The binder covered a mostly helical surface of its target, a bacterial methyltransferase type 12 domain-containing protein, where charged side chains lay among tyrosines, leucines and methionines. All structures and binding outcomes here were predicted by computation, and none was measured.

Target sequence: MDSSRQKQHYTEIHDAYEAHYYDASSMKYRSRFIYDWLFNHIDLSNASIADLACGSGYNSLAVMERFSDVRTVGFDISEPACESYKRTTGNAAQVLDLTRPAEIKEQFDGAIVVGGLHHCVVDLAQTLRNIAAMVRPGGHLLMMEPSADFALNVVRDKWYASDKYFDAPTEQALSHNAILKQAAPYFEGEAVRYFGGLAYFLILNSLVMRVPLGVKPMLWPIVKPIEVAFGNIPWSGMYPCFLAKWKRTGVPVSGCATIQ

Starting nanobody, numbered sequentially rather than by an antibody scheme: EVQLVESGGGLVQPGRSLTLSCAASGFKIRFKYMGWYRQAPGKQRELVAAILAQRIVYADSVKGRFTISRDNAKNSIYLQMNSLRPEDTALYYCAKSDALALGLIIESQIDYWGQGTQVTVSS

Backbone model:
Amino acid sequence: MDSSRQKQHYTEIHDAYEAHYYDASSMKYRSRFIYDWLFNHIDLSNASIADLACGSGYNSLAVMERFSDVRTVGFDISEPACESYKRTTGNAAQVLDLTRPAEIKEQFDGAIVVGGLHHCVVDLAQTLRNIAAMVRPGGHLLMMEPSADFALNVVRDKWYASDKYFDAPTEQALSHNAILKQAAPYFEGEAVRYFGGLAYFLILNSLVMRVPLGVKPMLWPIVKPIEVAFGNIPWSGMYPCFLAKWKRTGVPVSGCATIQ
Amino acid sequence: EVQLVESGGGLVQPGRSLTLSCAASGFKIRFKYMGWYRQAPGKQRELVAAILAQRIVYADSVKGRFTISRDNAKNSIYLQMNSLRPEDTALYYCAKSDALALGLIIESQIDYWGQGTQVTVSS
Repeated sequence: MDSSRQKQHYTEIHDAYEAHYYDASSMKYRSRFIYDWLFNHIDLSNASIADLACGSGYNSLAVMERFSDVRTVGFDISEPACESYKRTTGNAAQVLDLTRPAEIKEQFDGAIVVGGLHHCVVDLAQTLRNIAAMVRPGGHLLMMEPSADFALNVVRDKWYASDKYFDAPTEQALSHNAILKQAAPYFEGEAVRYFGGLAYFLILNSLVMRVPLGVKPMLWPIVKPIEVAFGNIPWSGMYPCFLAKWKRTGVPVSGCATIQ
Repeated sequence: EVQLVESGGGLVQPGRSLTLSCAASGFKIRFKYMGWYRQAPGKQRELVAAILAQRIVYADSVKGRFTISRDNAKNSIYLQMNSLRPEDTALYYCAKSDALALGLIIESQIDYWGQGTQVTVSS
């Protein structure tokens, strides 16, 4: 009986997360402010794509929706996440800890990492070397991450520390310029865009902001144009998140050293 | 430009079977939440079955009797309804959502509705 009540409480928290984070309004936000930018001017049709820190595979669905005959493969440290990825996408997934040296058996035409690198800060350099080994020269790494430049990070850090939906020890913001420097010489930056305003907080983070699920569809058309206008401010400190496109150079990941 | 066109409704006797179809245009159904909903007279619209990618959910009242399926080439979903009961009498709607959570009942999460097709189970 007591374990039944604990299971019901855990299920209720998970259901609230799913309902708020993956509802129709949140998916419209992701499409407009994340995916449209990430996939603009890049044709992934017929490409092989690694989905890094893949979770349940929703970002792979976004790729497959936009491009014909693309093959995605999921990689995550969590075995339950890999199983969820397979159920969601119908595609292969492999358990992989990017923070440790790994045997990279396959190179991909590109990779995506959406909200995954900030979980790899224990050894980001090793993570970036593994990613570089996975992506063919000339391919792209497309990413979305929380930004360390955000002027209100003090408030966000307190929120991370106290909110039951965050794992504070693993939820760290990233500096785009710092991680790009760590990724040299394997990657060069092609584009970066900082984003996130009123709609980011009220629509995408509605659970934390306590916005009722039923209000979100009426709120979305109001906050969307405000967020579009807000995104024109040319100072990275205004924004909680960044998007980036990096191009894989021709520099091999220490092939003789890795064979070493 | 998005359209959802249901067909296959009708009058049937209890215990018989019926197949509903929903042809979609203006988007690819393969990657979207697609669902069958129904509204009995005087009742709220309720989820019957939904499909998203490789995942399927059924309402408890129809589990084991109804089967949702998808044909990506025809851009259509289907509802095979077996062992029909009088309480299955309703207007059946095809629905599309950008939501990725299955089993959502809130009508505000549905982006497009079909016109509906009537199913009547009468002894």

In the binder's CDR1 loop, Phe31 and Lys32 met the helix carrying target Met64 and Glu65. CDR2 lay against target Arg87 and Thr88, while CDR3 covered target Tyr22 to Lys28 and reached Leu213.

The first mutant, with arginine in place of Lys32, left the predicted complex about as stable as before. Either positive side chain formed a salt bridge with target Glu65. The starting design remained the baseline, the best design so far and the parent of the next mutant.

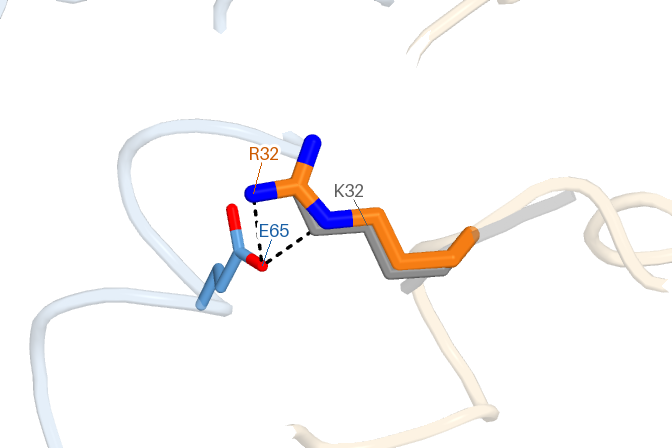
Arginine in place of Lys32 beside target Glu65, with the old side chain gray, the new one orange and target residues blue. These views use one predicted model apiece and draw its polar contacts as dashes; the description keeps to bonds found in a majority of the models.

Serine in place of binder Lys28, with tyrosines in place of Ala101 and Gln109, was predicted to reduce affinity sharply. Binder Lys28 had lacked a steady contact, Ala101 had grazed target Glu18 and Tyr22, and Gln109 had hydrogen-bonded to the target's Ala24 backbone. The mutant could not be placed reliably, and no single replacement could be blamed.

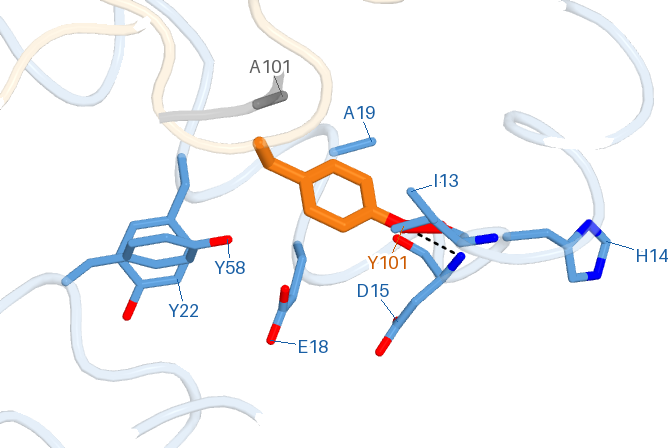
Tyrosine in place of Ala101, near target Glu18, Ala19 and Tyr22.

Once leucine alone stood in place of Gln109, the modelled interaction was severely undermined, leaving no dependable binding arrangement. Glutamine had rested against target Asp23 and Leu213 while bonding to Ala24. Leucine's side chain cannot hydrogen-bond, which suggested that this position needed a polar group.

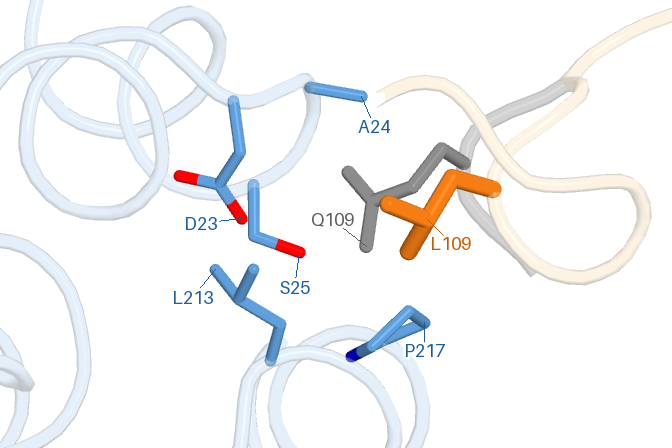
Leucine in place of Gln109, near target Asp23, Ala24 and Leu213.

With valine in place of Ser97 in CDR3, predicted engagement faded drastically. Serine had only brushed target Ala24, yet the mutant had no reliable position on the target. A branched side chain may have disturbed the base of the loop.

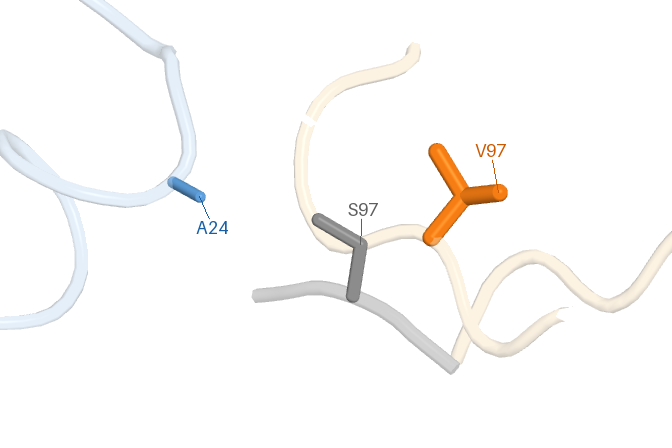
Valine in place of Ser97, beside target Ala24.

With lysine in place of Phe31, computed recognition was far poorer, and the binder's placement became uncertain. The ring had lain on target Met64 and Glu65. Despite the nearby negative charge, this patch apparently preferred a nonpolar partner.

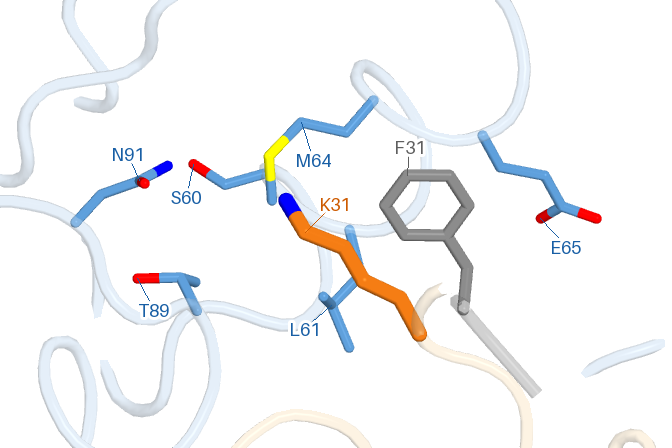
Lysine in place of Phe31, overlaid on the earlier design's pose near target Leu61, Met64 and Glu65.

Given isoleucine in place of Phe31, the binder was expected to bind less tightly. Isoleucine still touched target Met64 and Glu65, although binder Gln54 left target Arg87. Nonpolar character alone seemed insufficient.

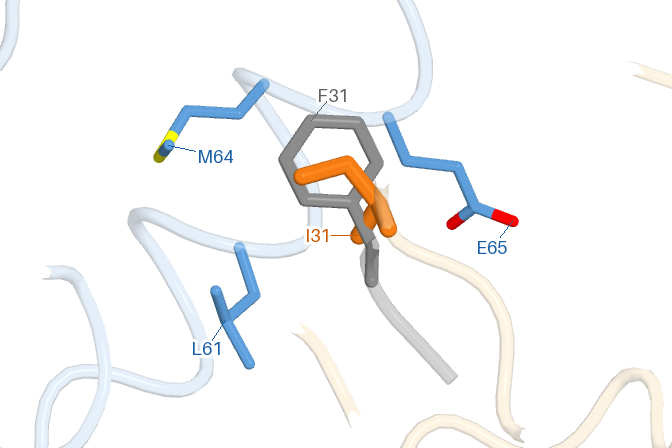
Isoleucine in place of Phe31, near target Leu61, Met64 and Glu65.

Aspartate in place of Gln109 stabilized the predicted complex and was carried into the baseline. It kept the hydrogen bond to the target's Ala24 backbone and packed against that residue, while binder Leu104 gained contact with target Asp15 and Ala19. These features apparently outweighed leaving target Leu213 and sitting near the like charge of target Asp23.

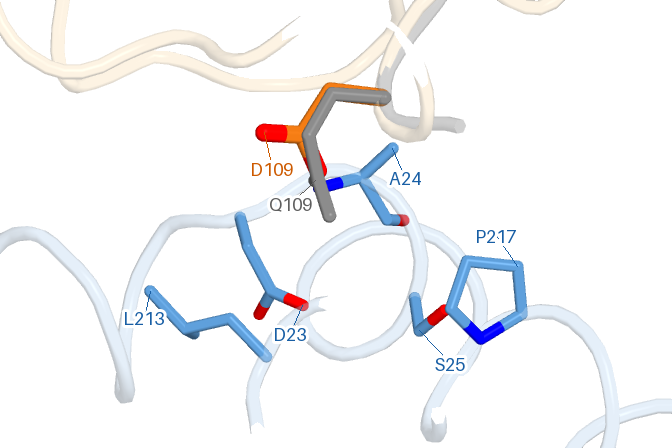
Aspartate in place of Gln109, near target Asp23, Ala24 and Leu213.

Valine in place of Phe31 was predicted to enhance affinity and joined Asp109 in the baseline. Valine touched target Leu61 as well as Met64 and Glu65. Binder Ala53 also reached Leu61, and binder Arg30 settled against Met64, hydrogen-bonding to its backbone. Being smaller than phenylalanine or isoleucine, valine may have let the loops sit closer to this helix.

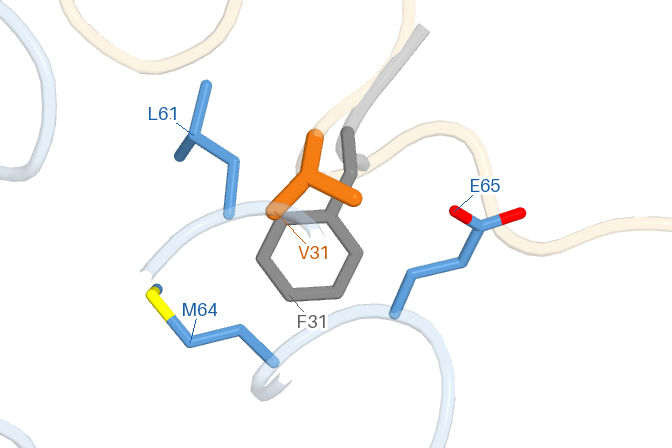
Valine in place of Phe31, near target Leu61, Met64 and Glu65.

Once alanine stood in place of Gln54, proline in place of Ala101 and valine in place of Leu104, the modelled interaction was weakened. Ala54 kept a backbone hydrogen bond with target Thr88 but lost glutamine's packing along Thr88 to Gly90. Pro101 added target Tyr22 to its Glu18 contact, while Val104 kept target Ala19 and lost Asp15. This mutant alone could not separate their effects.

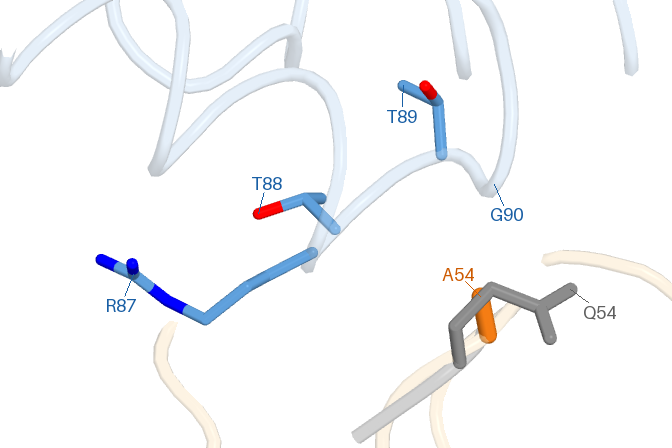
Alanine in place of Gln54, near target Arg87, Thr88, Thr89 and Gly90.

With leucine in place of Ile106 in CDR3, predicted engagement faded. Both isomers touched target Leu213. Elsewhere, gains such as a salt bridge from binder Arg55 to target Glu18 came with losses, including binder Arg30's hydrogen bond to target Met64. These mixed changes gave no clear explanation.

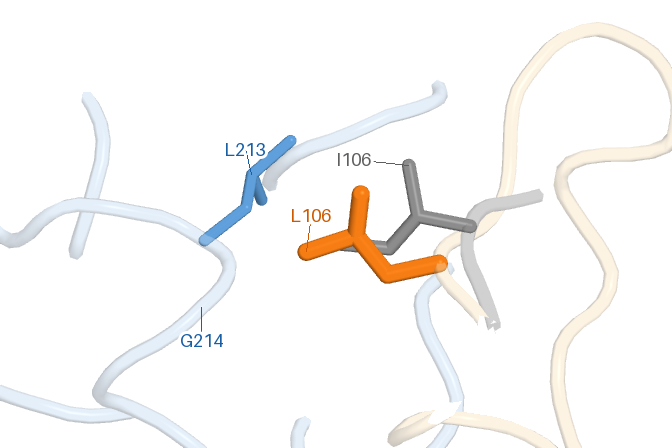
Leucine in place of Ile106, beside target Leu213 and Gly214.

With phenylalanine in place of Arg30, lysine in place of Arg55 and glutamate in place of Asp98, computed recognition was poorer. Phe30 touched target Met64 without the hydrogen bond, and Glu98 touched target Lys28 without aspartate's salt bridge. Lys55 hydrogen-bonded to target Thr88, but binder Gln54 lost its backbone bond there. Any of these losses could have contributed.

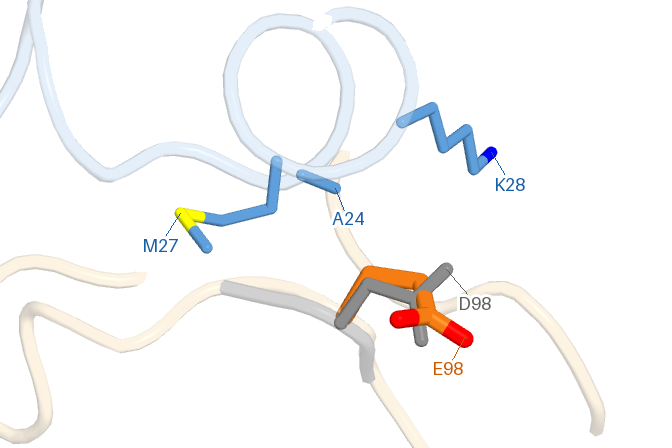
Glutamate in place of Asp98, near target Ala24, Met27 and Lys28.

Given tryptophan in place of Ser108 in CDR3, the binder was expected to hold the target less tightly. Serine had skimmed target Leu213, Gly214 and Pro217. The ring lay on the first two while binder Ile106 lost Leu213, suggesting that the added bulk crowded this edge.

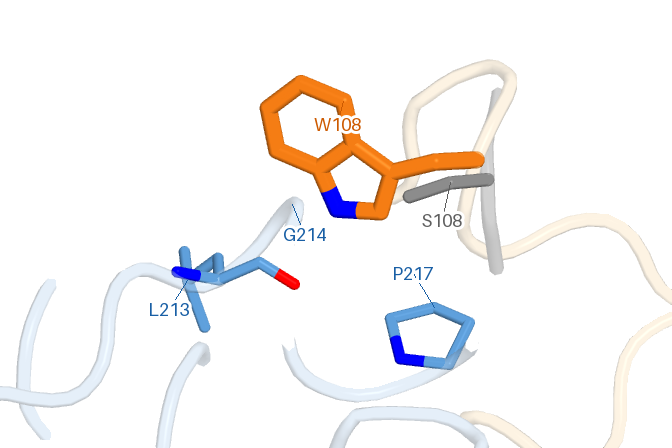
Tryptophan in place of Ser108, near target Leu213, Gly214 and Pro217.

Phenylalanine in place of Leu52 greatly destabilized the predicted complex. Leucine had scarcely reached target Leu61, whereas the ring pressed against both Tyr58 and Leu61. However, binder Ala53 left Leu61 and binder Gln54 lost its backbone bond with target Thr88, so the larger residue probably pushed CDR2 out of position.

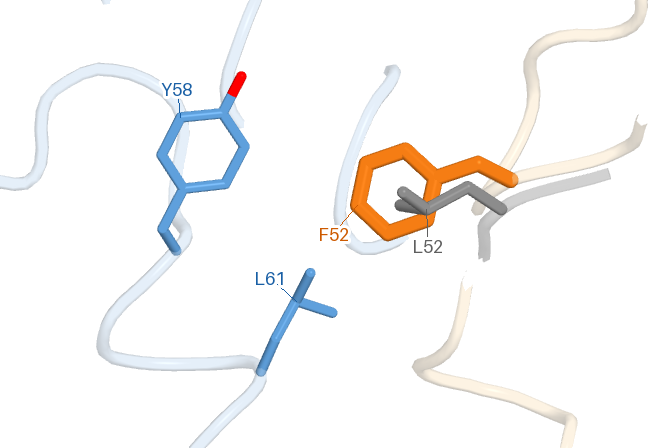
Phenylalanine in place of Leu52, beside target Tyr58 and Leu61.

Threonine in place of Ser97 was predicted to be strongly affinity-reducing. Like serine, it only brushed target Ala24, but CDR2 contacts shifted, and binder Gln54's backbone bond moved from target Thr88 to Arg87. Threonine retains a hydroxyl and branches like valine, making branched bulk the likelier problem in both mutants.

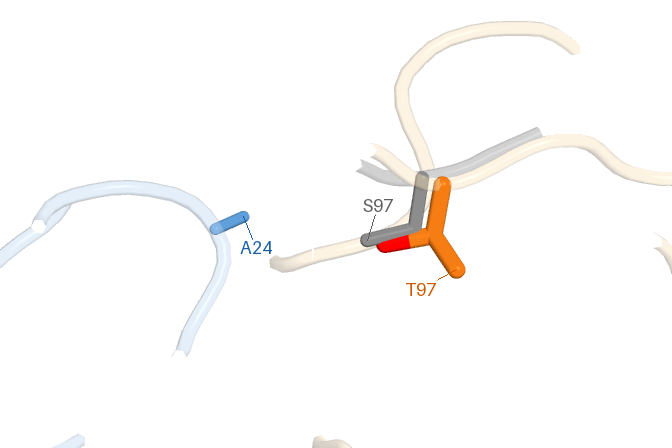
Threonine in place of Ser97, beside target Ala24.

Once alanine stood in place of Gln54, proline in place of Ala101 and isoleucine in place of Leu102, the modelled interaction was strengthened, and all three entered the baseline. Ala54 gave up packing but kept the backbone bond with target Thr88. Pro101 rested on target Glu18 and Tyr22, perhaps also stiffening CDR3, and neither residue at binder position 102 made steady contact. The gain came although binder Ile106 left target Leu213 and binder Arg55 neared the like-charged target Arg87. No one replacement could be credited.

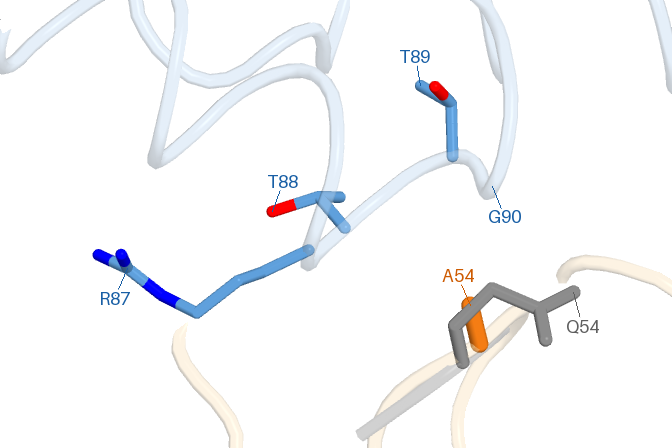
Alanine in place of Gln54, near target Arg87, Thr88, Thr89 and Gly90.

With valine in place of Leu104 on this baseline, predicted engagement declined. Both residues touched target Asp15 and Ala19, so the contacts did not explain why. The result did suggest that valine had also burdened the earlier mutant containing Ala54 and Pro101.

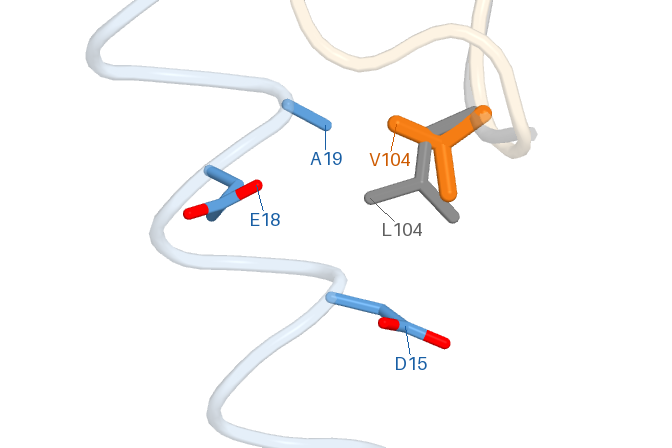
Valine in place of Leu104, near target Asp15, Glu18 and Ala19.

The best design overall carried Val31, Ala54, Pro101, Ile102 and Asp109. Its interface was modelled with confidence, and its predicted binding was far better than the starting design's.

Final sequence: EVQLVESGGGLVQPGRSLTLSCAASGFKIRVKYMGWYRQAPGKQRELVAAILAARIVYADSVKGRFTISRDNAKNSIYLQMNSLRPEDTALYYCAKSDALPIGLIIESDIDYWGQGTQVTVSS

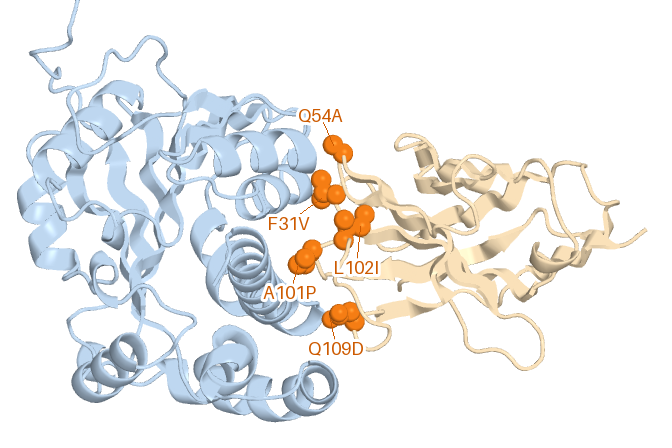
The whole final complex, with the target pale blue, the binder pale orange and side chains that differ from the start as orange spheres.

The predictions favored a binder with a small nonpolar residue at position 31, facing target Leu61, Met64 and Glu65, and a positive one at 32 for Glu65. In CDR2, they favored keeping Ala53 against target Leu61 and the backbone of position 54 bonded to target Thr88. In the preferred CDR3, Asp98 and Asp111 paired with target Lys28, while Leu100 bonded to the target's Tyr22 backbone and lay on Met27 and Tyr58. Position 109 did best with a short hydrogen-bonding side chain for target Ala24, and position 104 with leucine over target Asp15 and Ala19. Pro101 was favored in company with Ala54 and Ile102.

The predictions argued against branching at binder position 97, aromatic bulk at 52 or 108, lysine or isoleucine at 31, valine at 104, and leucine at 106 or 109. Extra contact from a larger side chain did not pay when its neighbors lost theirs.